Side-chain replacements in a minibinder against a bacterial methyltransferase domain protein

The target is a bacterial methyltransferase type 12 domain-containing protein.

Target sequence: MSTNYYDASEAWKQELDHEGYEHHCYSAEDLRKIKRLGRVWQKILQITQLTSPDRLFELGCGGGIHLSKLALNGFEVHGIDVSNGVVARAQNYLEEVSKFQPIKASVEVANIFDYQSSESYDMCFHVGVIEHFLELSQRQQIWDKLYSLTKPGGWIVSVVPCGKHFMRKMIRDKGIGGYNIPEIDYSCASHRKEFEHIGLTSIHTLSHNYFSFLAAHPSRLISQILYPLLFIGGNILMPHIPLSESVKERCAASLIVIGKKIL

The starting design is a 76-residue minibinder: SKDEKEEEKLIFSFMKLLFQFVTNSKKKKEFIKEFKKISKKDKKHMKKLKKNGKPNIGLSFLFGFFKLIKFVLVNF

Structure prediction before any mutation:
Amino acid sequence: MSTNYYDASEAWKQELDHEGYEHHCYSAEDLRKIKRLGRVWQKILQITQLTSPDRLFELGCGGGIHLSKLALNGFEVHGIDVSNGVVARAQNYLEEVSKFQPIKASVEVANIFDYQSSESYDMCFHVGVIEHFLELSQRQQIWDKLYSLTKPGGWIVSVVPCGKHFMRKMIRDKGIGGYNIPEIDYSCASHRKEFEHIGLTSIHTLSHNYFSFLAAHPSRLISQILYPLLFIGGNILMPHIPLSESVKERCAASLIVIGKKIL
Amino acid sequence: SKDEKEEEKLIFSFMKLLFQFVTNSKKKKEFIKEFKKISKKDKKHMKKLKKNGKPNIGLSFLFGFFKLIKFVLVNF
């Protein structure tokens, strides 16, 4: 029986056990901001038709920022992360949120490769996790685990950096937005193939966040002016511009891939 | 198609130029020169599409947006 020699779960545990992914909710104002669904989640919920009190599972939940948002919108959520420190911070954060509005949210320390649960979920998702598993066999094991945790007729949702971005190497060389953990470069096409391989259907691929790479300007004044323009251009206008999807993909910072488990 | 490939080249040329200036703002004169060069190619391409009855209003709007970003980067 062969085993994988590299485990990205262990690399992330070492990176995050002592710091990172710390979030807080200190006021009703904070709660209102946390509760507001962004464009990404609005689109996911539109496609999947998930509604409260559907049950959602997050792999690599970090400090619980997605869990809190979904729980405040009436979902029952559970997340796992390999880092003891991150889960402790997430638990504290979710407790702070719960003081303002009751939520059904839980987190635990676990590694997906040996995770066992009798629970089933209407959706299993991850944000920024699968791409760090460089071997296809590792990613296949993770997909199989998420598939087994997903109810028949439920969904798997994956959010990853867009590997087709024409400036991706240059963006990483400038240190914009990342940890130094290796990752593969997904395209819509390559990610779709992995979903198809595990038997998912009704597969949607979305590229998004088209101009965020321009927000790296060092001048605060320019950034304050540029960011609203980039947000409007990249998130409001770009989806409606009649360009090919392959061109749009090459301008996108991230991909969202959604697949359905058949009955 | 050949027109889609040309549009792709123009879009990526604008985006590459913007990114390079955003991350290396010391070469303002070179940025303006290169932006003008790419803008002339875009104008020529759009005139060709208009003559052939294939105007791309969305692409024209996107290039107007690039001009707005250039204005911010050059003047602020």
């Amino acid at each position: 029986m062969s085993t994988n020699y590299y485990d990205a779960s262990e690399a992330w545990k070492q990176e995050l056990d002592h710091e990172g992914y710390e979030h807080h909710c200190y006021s009703a104002e904070d709660l209102r901001k946390i509760k507001r669904l962004g464009r990404v989640w609005q689109k996911i919920l539109q496609i999947t038709q998930l509604t409260s009190p559907d049950r959602l599972f997050e792999l690599g939940c970090g400090g619980g920022i997605h869990l809190s948002k979904l729980a405040l919108n009436g979902f029952e959520v559970h997340g796992i992360d390999v880092s003891n420190g991150v889960v402790a911070r997430a638990q504290n954060y979710l407790e702070e949120v719960s003081k303002f509005q009751p939520i059904k949210a839980s987190v635990e320390v676990a590694n997906i490769f040996d995770y066992q649960s009798s629970e089933s979920y209407d959706m299993c998702f991850h944000v920024g996790v699968i791409e760090h598993f460089l071997e296809l066999s590792q990613r296949q094991q993770i997909w199989d685990k998420l598939y087994s945790l997903t109810k028949p007729g439920g969904w798997i949702v994956s959010v990853v950096p867009c590997g087709k971005h024409f400036m991706r190497k240059m963006i990483r060389d400038k240190g914009i937005g990342g940890y130094n953990i290796p990752e593969i470069d997904y395209s819509c096409a390559s990610h779709r193939k992995e979903f198809e391989h595990i038997g998912l259907t009704s597969i949607h691929t979305l590229s998004h966040n088209y101009f965020s790479f321009l927000a790296a300007h060092p001048s605060r004044l320019i950034s304050q002016i540029l960011y609203p323009l980039l947000f409007i251009g990249g998130n409001i206008l770009m989806p409606h511009i009649p360009l090919s999807e392959s061109v749009k993909e090459r301008c996108a910072a991230s991909l969202i891939v959604i697949g359905k488990k058949i009955l | 198609s050949k027109d889609e490939k040309e549009e792709e080249k123009l879009i990526f040329s604008f985006m590459k130029l913007l990114f390079q200036f955003v991350t290396n703002s010391k070469k303002k004169k070179e940025f303006i020169k290169e932006f003008k060069k790419i803008s002339k190619k875009d104008k020529k391409h759009m005139k060709k599409l208009k003559k052939n009855g294939k105007p791309n209003i969305g692409l024209s709007f996107l290039f107007g947006f690039f001009k707005l970003i250039k204005f911010v980067l050059v003047n602020f």

Two binder helices face a largely hydrophobic surface. On helix 1, F12, M15 and F19 cover a patch that includes target F166, M167 and F213, while E8 forms a salt bridge with target R250. On helix 3, nonpolar side chains from F61 to V72 lie along target residues including I225, L229, L237 and I241.

Every structure described here, like every gain, loss or tie in binding, is a computational estimate and has not been measured. Each mutant is compared with the parent sequence, meaning the best design up to that point.

1. M15I and F76V are made together. Binder M15, on helix 1, nestles among target F166, F211, F213 and C251, and the terminal F76 rests on target I225. Our model suggests that the pair greatly hinders recognition of the target. The mutant cannot be placed reliably, and this result alone cannot divide the blame between the replacements.

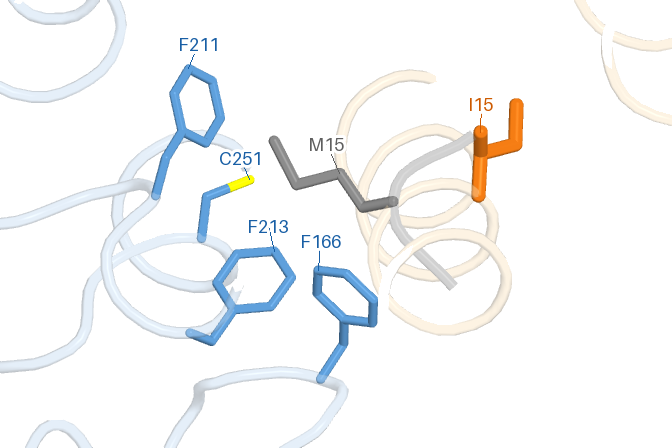
M15I overlaid on the parent's pose, with the old side chain gray, the new one orange, and target F166, F211, F213 and C251 blue. Here and below, any dashes link polar atoms that lie close in one sampled model; the text counts only contacts that most of the models share.

2. G58I adds a branched side chain to helix 3, where glycine only grazes target I241 and P242. Predicted affinity falls far below that of the parent sequence. No dependable binding geometry emerges, but there may be too little room here for isoleucine.

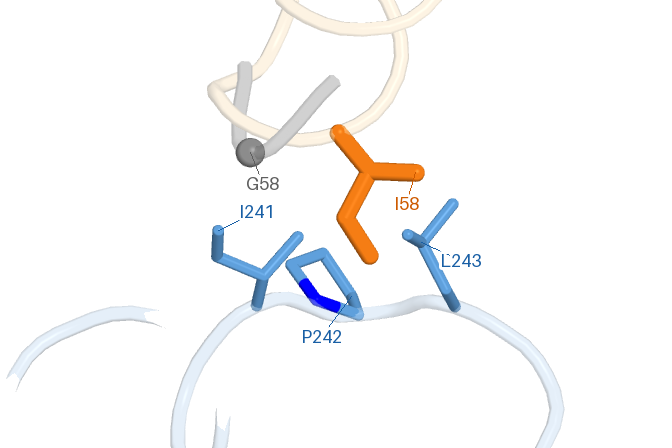
G58I overlaid on the parent's pose, beside target I241, P242 and L243.

3. L62W enlarges a helix 3 leucine that contacts target F211 and I241. With L62W in place, binding is expected to be weaker than for the parent sequence. The new contacts are uncertain; the rigid indole may be too bulky for a space that accommodates leucine.

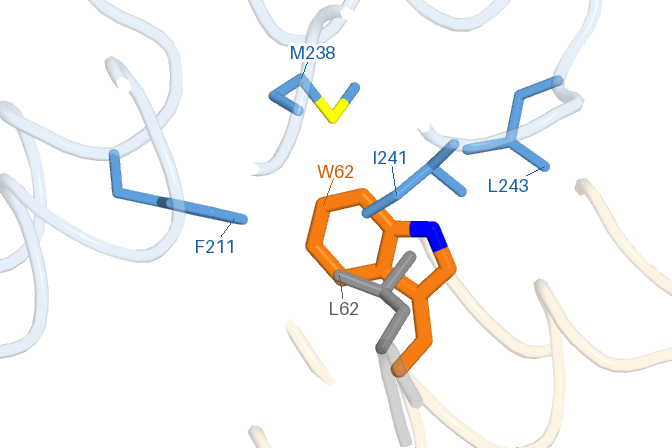
L62W with target F211, M238, I241 and L243.

4. G58D puts an acidic side chain on the binder glycine that skims target I241 and P242. For this mutant, computed affinity decreases sharply relative to the parent sequence, and the pose is unresolved. Burying a charge could be costly, but since nonpolar isoleucine also fares badly, crowding is the simpler inference.

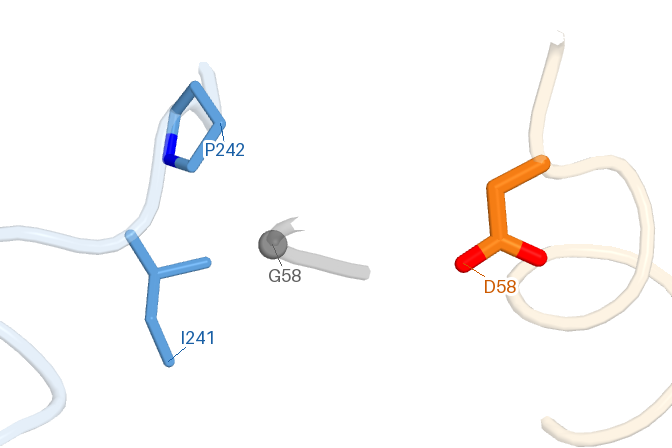
G58D overlaid on the parent's pose, near target I241 and P242.

5. V72I adds one carbon to a helix 3 valine lying against target I225 and L226. Our model suggests that V72I hinders recognition of the target. It offers no trustworthy contacts, though a penalty for so conservative a replacement hints at a snug fit.

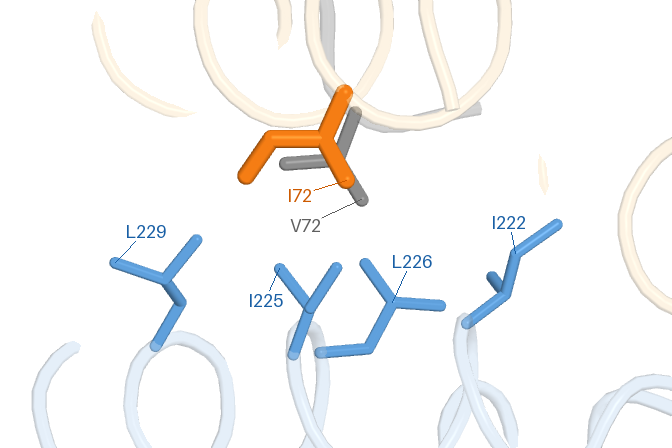
V72I with target I222, I225, L226 and L229.

6. M15F brings an aromatic ring to the binder position surrounded by target F166, F211, F213 and C251. Modelled affinity is greatly diminished versus the parent sequence, with no settled pose. Aromatic neighbours do not guarantee room for another ring, and methionine may bend into a space that phenylalanine cannot enter.

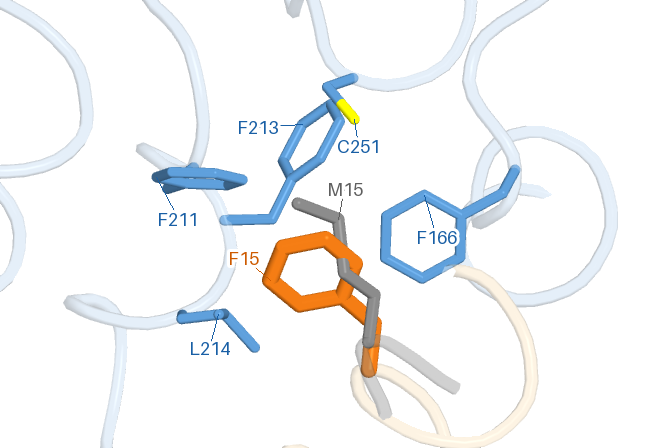
M15F among target F166, F211, F213, L214 and C251.

7. V72Q swaps the binder valine beside target I225 and L226 for a longer, polar residue. With V72Q in place, predicted binding is much weaker than for the parent sequence. The geometry is unclear, but glutamine may add a polarity mismatch to the size problem suggested by isoleucine, since these aliphatic side chains offer its amide no hydrogen bonds.

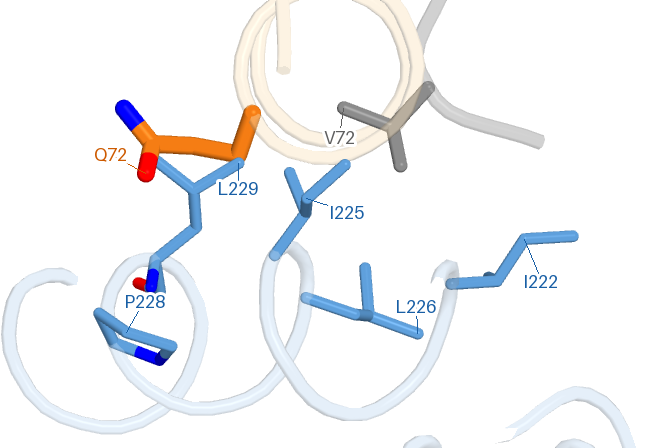
V72Q overlaid on the parent's pose, with target I222, I225, L226 and L229.

8. T23K places a positive charge on helix 1, where threonine touches target K174. The mutant's computed affinity drops steeply relative to the parent sequence. Repulsion between the two lysines is a plausible cause, although no reliable structure is available to confirm it.

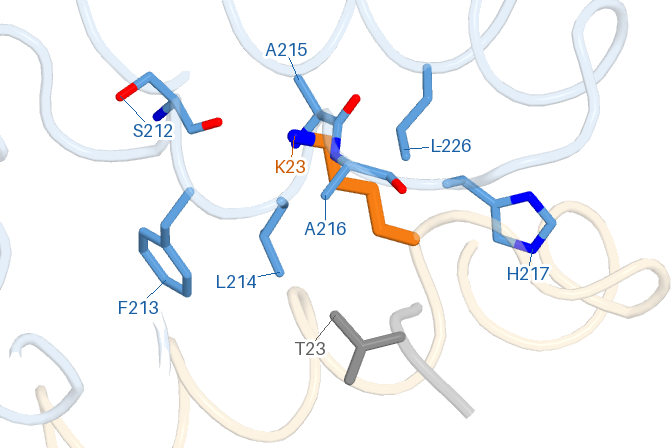
T23K overlaid on the parent's pose, with target residues S212 through H217 and L226.

9. E8F and V72L alter both contact helices. Binder E8 touches target V247 and pairs with R250, while binder V72 meets target I225 and L226. Our model suggests that the combination severely hinders recognition, leaving the pose undetermined. Phenylalanine cannot form the salt bridge and leucine may crowd its site, but the two effects cannot be separated.

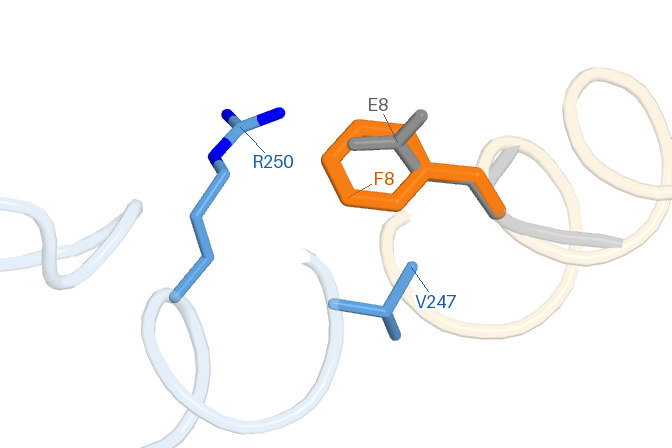
E8F overlaid on the parent's pose, beside target V247 and R250.

10. V22F enlarges a helix 1 valine tucked against target L214, A216 and H217. Predicted affinity is far lower than for the parent sequence. Where the ring would sit is uncertain, but it probably overfills a site suited to a compact side chain.

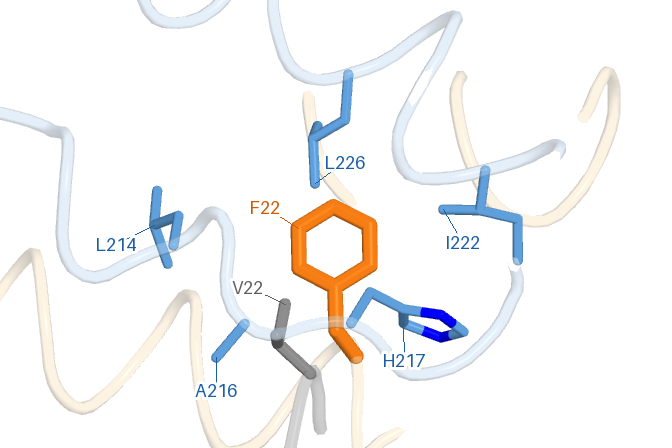
V22F overlaid on the parent's pose, with target L214, A216, H217, I222 and L226.

11. L73V shortens a helix 3 leucine that only brushes target H217, I222 and L226. With L73V in place, modelled binding is weaker than for the parent sequence. No firm pose results, and those light contacts hardly explain the loss. Valine's lower preference for helices may contribute.

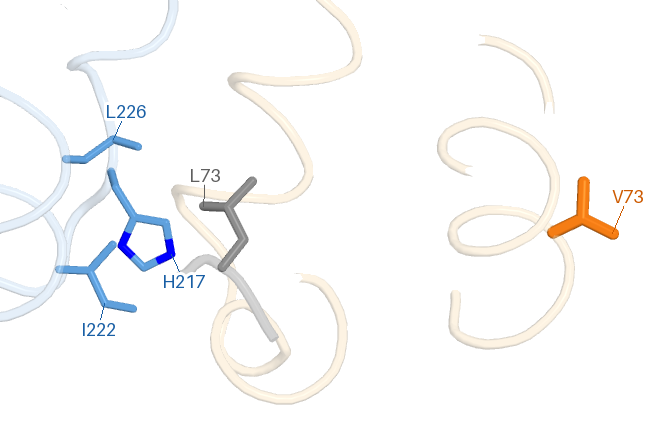
L73V overlaid on the parent's pose, near target H217, I222 and L226.

12. S25D adds a negative charge to a binder loop, where serine has no lasting target contact. Computed affinity increases relative to the parent sequence, still the starting design, so S25D is carried forward. D25 forms a salt bridge with target K174, the likely source of the gain. Elsewhere, binder K16 picks up target M170 and binder F76 reaches target I222, while binder V22 lets go of target L214.

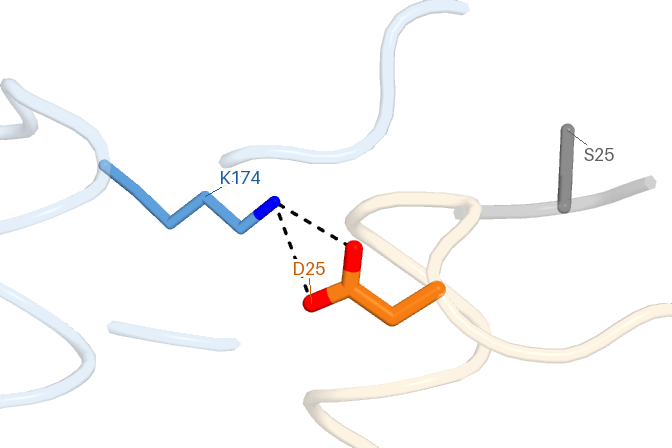
S25D and target K174, with the previous binder overlaid on the new pose.

13. M15Q substitutes a polar side chain of similar length for the binder methionine among target F166, F211, F213 and C251. Our model suggests that M15Q strongly hinders recognition of the target. The mutant has no dependable placement. Length and flexibility seem insufficient here, presumably because an amide is costly to bury in a nonpolar pocket.

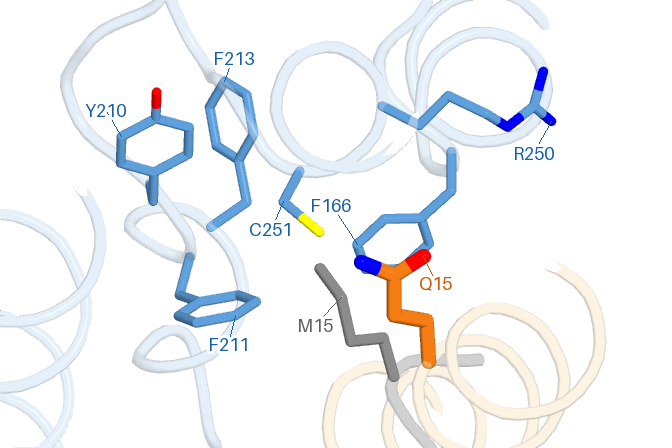
M15Q with target F166, F211, F213 and C251.

14. F12Y adds a hydroxyl to a helix 1 ring that contacts target F166, R250 and C251 in the parent sequence. Predicted affinity improves greatly, and F12Y joins S25D in the new parent sequence. Y12 keeps target F166 and trades the other two contacts for M167. Binder E8 and I11 move from target V247 and L243, respectively, onto F166, and binder M15 exchanges target F211 for M167. The benefit may therefore come from helix 1 settling differently around target F166 and M167.

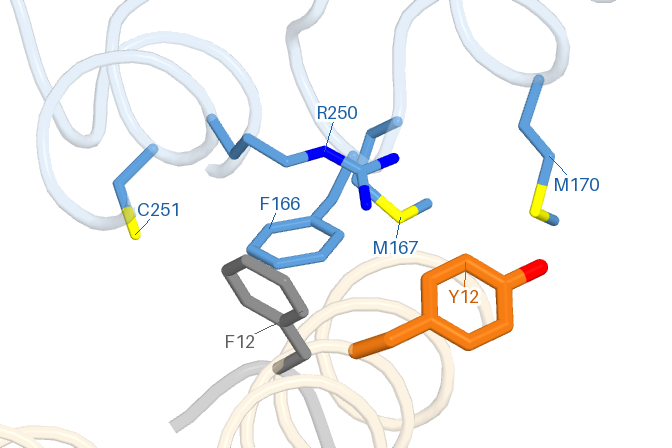
F12Y with target F166, M167, M170, R250 and C251.

15. N24G removes a binder loop side chain in marginal contact with target P218. With N24G in place, expected binding is about the same as for the parent sequence, and the replacement is not kept. Glycine makes no persistent contact, suggesting that the asparagine contributes little.

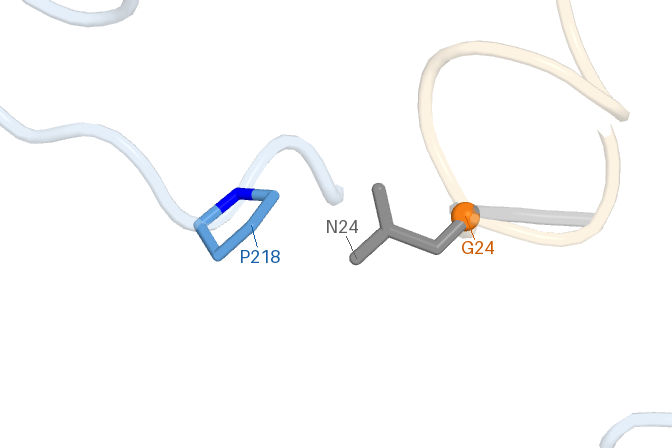
N24G beside target P218.

16. K26I exchanges a binder loop lysine, which has no stable target contact, for a nonpolar residue. The mutant's computed affinity roughly matches that of the parent sequence, which stays unchanged. Isoleucine does not engage the target either, probably explaining the tie.

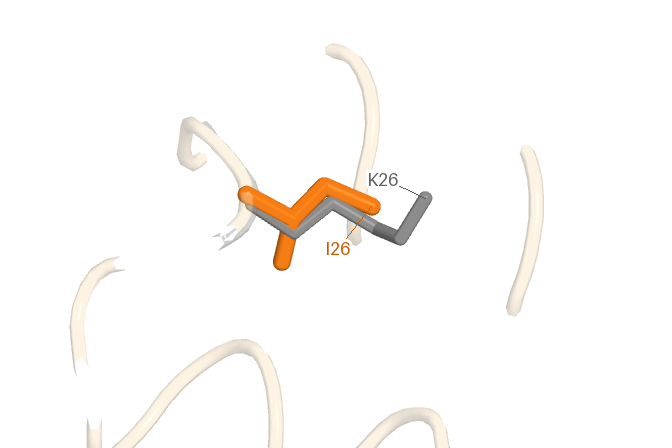
K26I, with no target residue near enough to be drawn.

17. M15I is now made alone, at a binder methionine that currently contacts target F166, M167, F213 and C251. Our model suggests that it greatly hinders recognition, and no clear pose emerges. Isoleucine is hydrophobic but branches near the backbone, so it may lack the necessary reach and flexibility. This replacement could account for the loss in mutant 1, leaving the effect of F76V unknown.

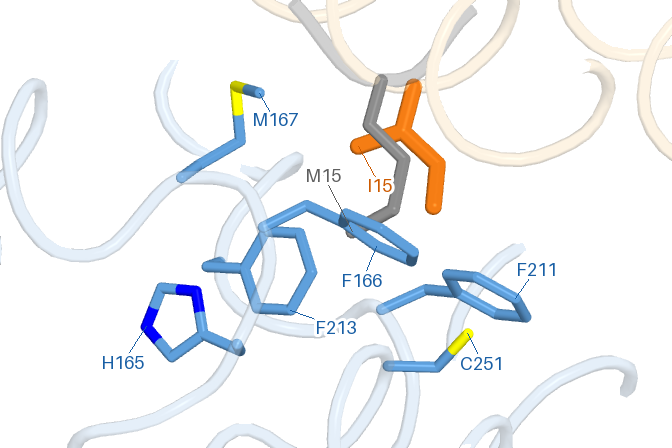
M15I among target F166, M167, F211, F213 and C251.

18. K26I is combined with F61I. Binder K26 has no regular partner on the target, whereas F61, on helix 3, lies against target L237 and I241. Predicted affinity improves over the parent sequence, and both replacements are kept. I26 remains unengaged, while I61 retains both of the ring's partners. Binder F65 gains target L237, binder L62 and F66 lose target F211, and binder V22 loses target H217. Because K26I alone is neutral, F61I is the likelier contributor, perhaps by letting helix 3 sit more comfortably, though the two could act together.

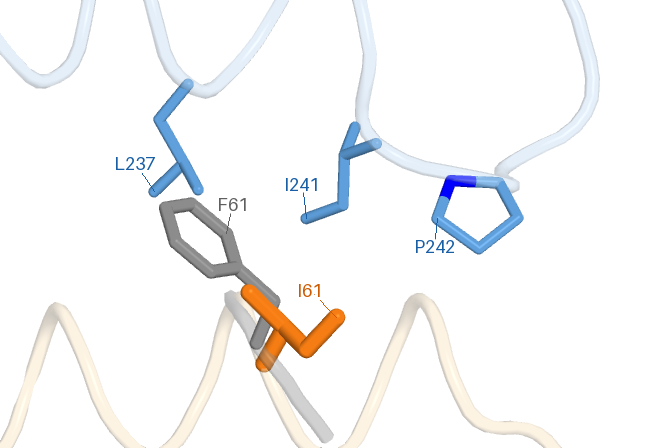
F61I with target L237, I241 and P242.

The best design overall carries F12Y, S25D, K26I and F61I. It is predicted to bind far better than the starting design, and its interface is modelled with confidence.

Final sequence: SKDEKEEEKLIYSFMKLLFQFVTNDIKKKEFIKEFKKISKKDKKHMKKLKKNGKPNIGLSILFGFFKLIKFVLVNF

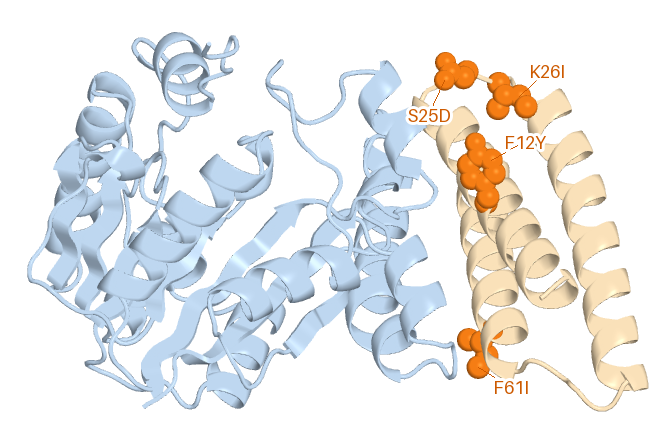
The whole final complex, with the target pale blue, the binder pale orange and the side chains that differ from the start as orange spheres.

Against this target, the predictions favor two closely fitted hydrophobic helix faces, with acidic residues at the edges. On binder helix 1, they favor tyrosine at 12 and methionine at 15, both against target F166 and M167. Binder F19 spreads over the neighbouring patch around target M170, I171 and F213, although no mutant tests it, and a compact valine suits position 22. Binder D25 pairs with target K174, and binder E8 with target R250, though the contribution of E8 is never isolated.

On binder helix 3, the predictions favor moderately sized aliphatic side chains: isoleucine at 61 against target L237 and I241 (tested only alongside K26I), leucine at 62 and 73, and valine at 72 against target I225. The untested F65 spans target F211, L229, G233 and L237. Glycine is preferred at binder position 58, while loop positions 24 and 26 tolerate the replacements tried.

The predictions argue against branched, aromatic or polar substitutes for binder M15, extra bulk at 22, 58, 62 or 72, and a positive charge at 23 beside target K174. Even on this oily surface, they favor matching the available space over adding hydrophobic bulk.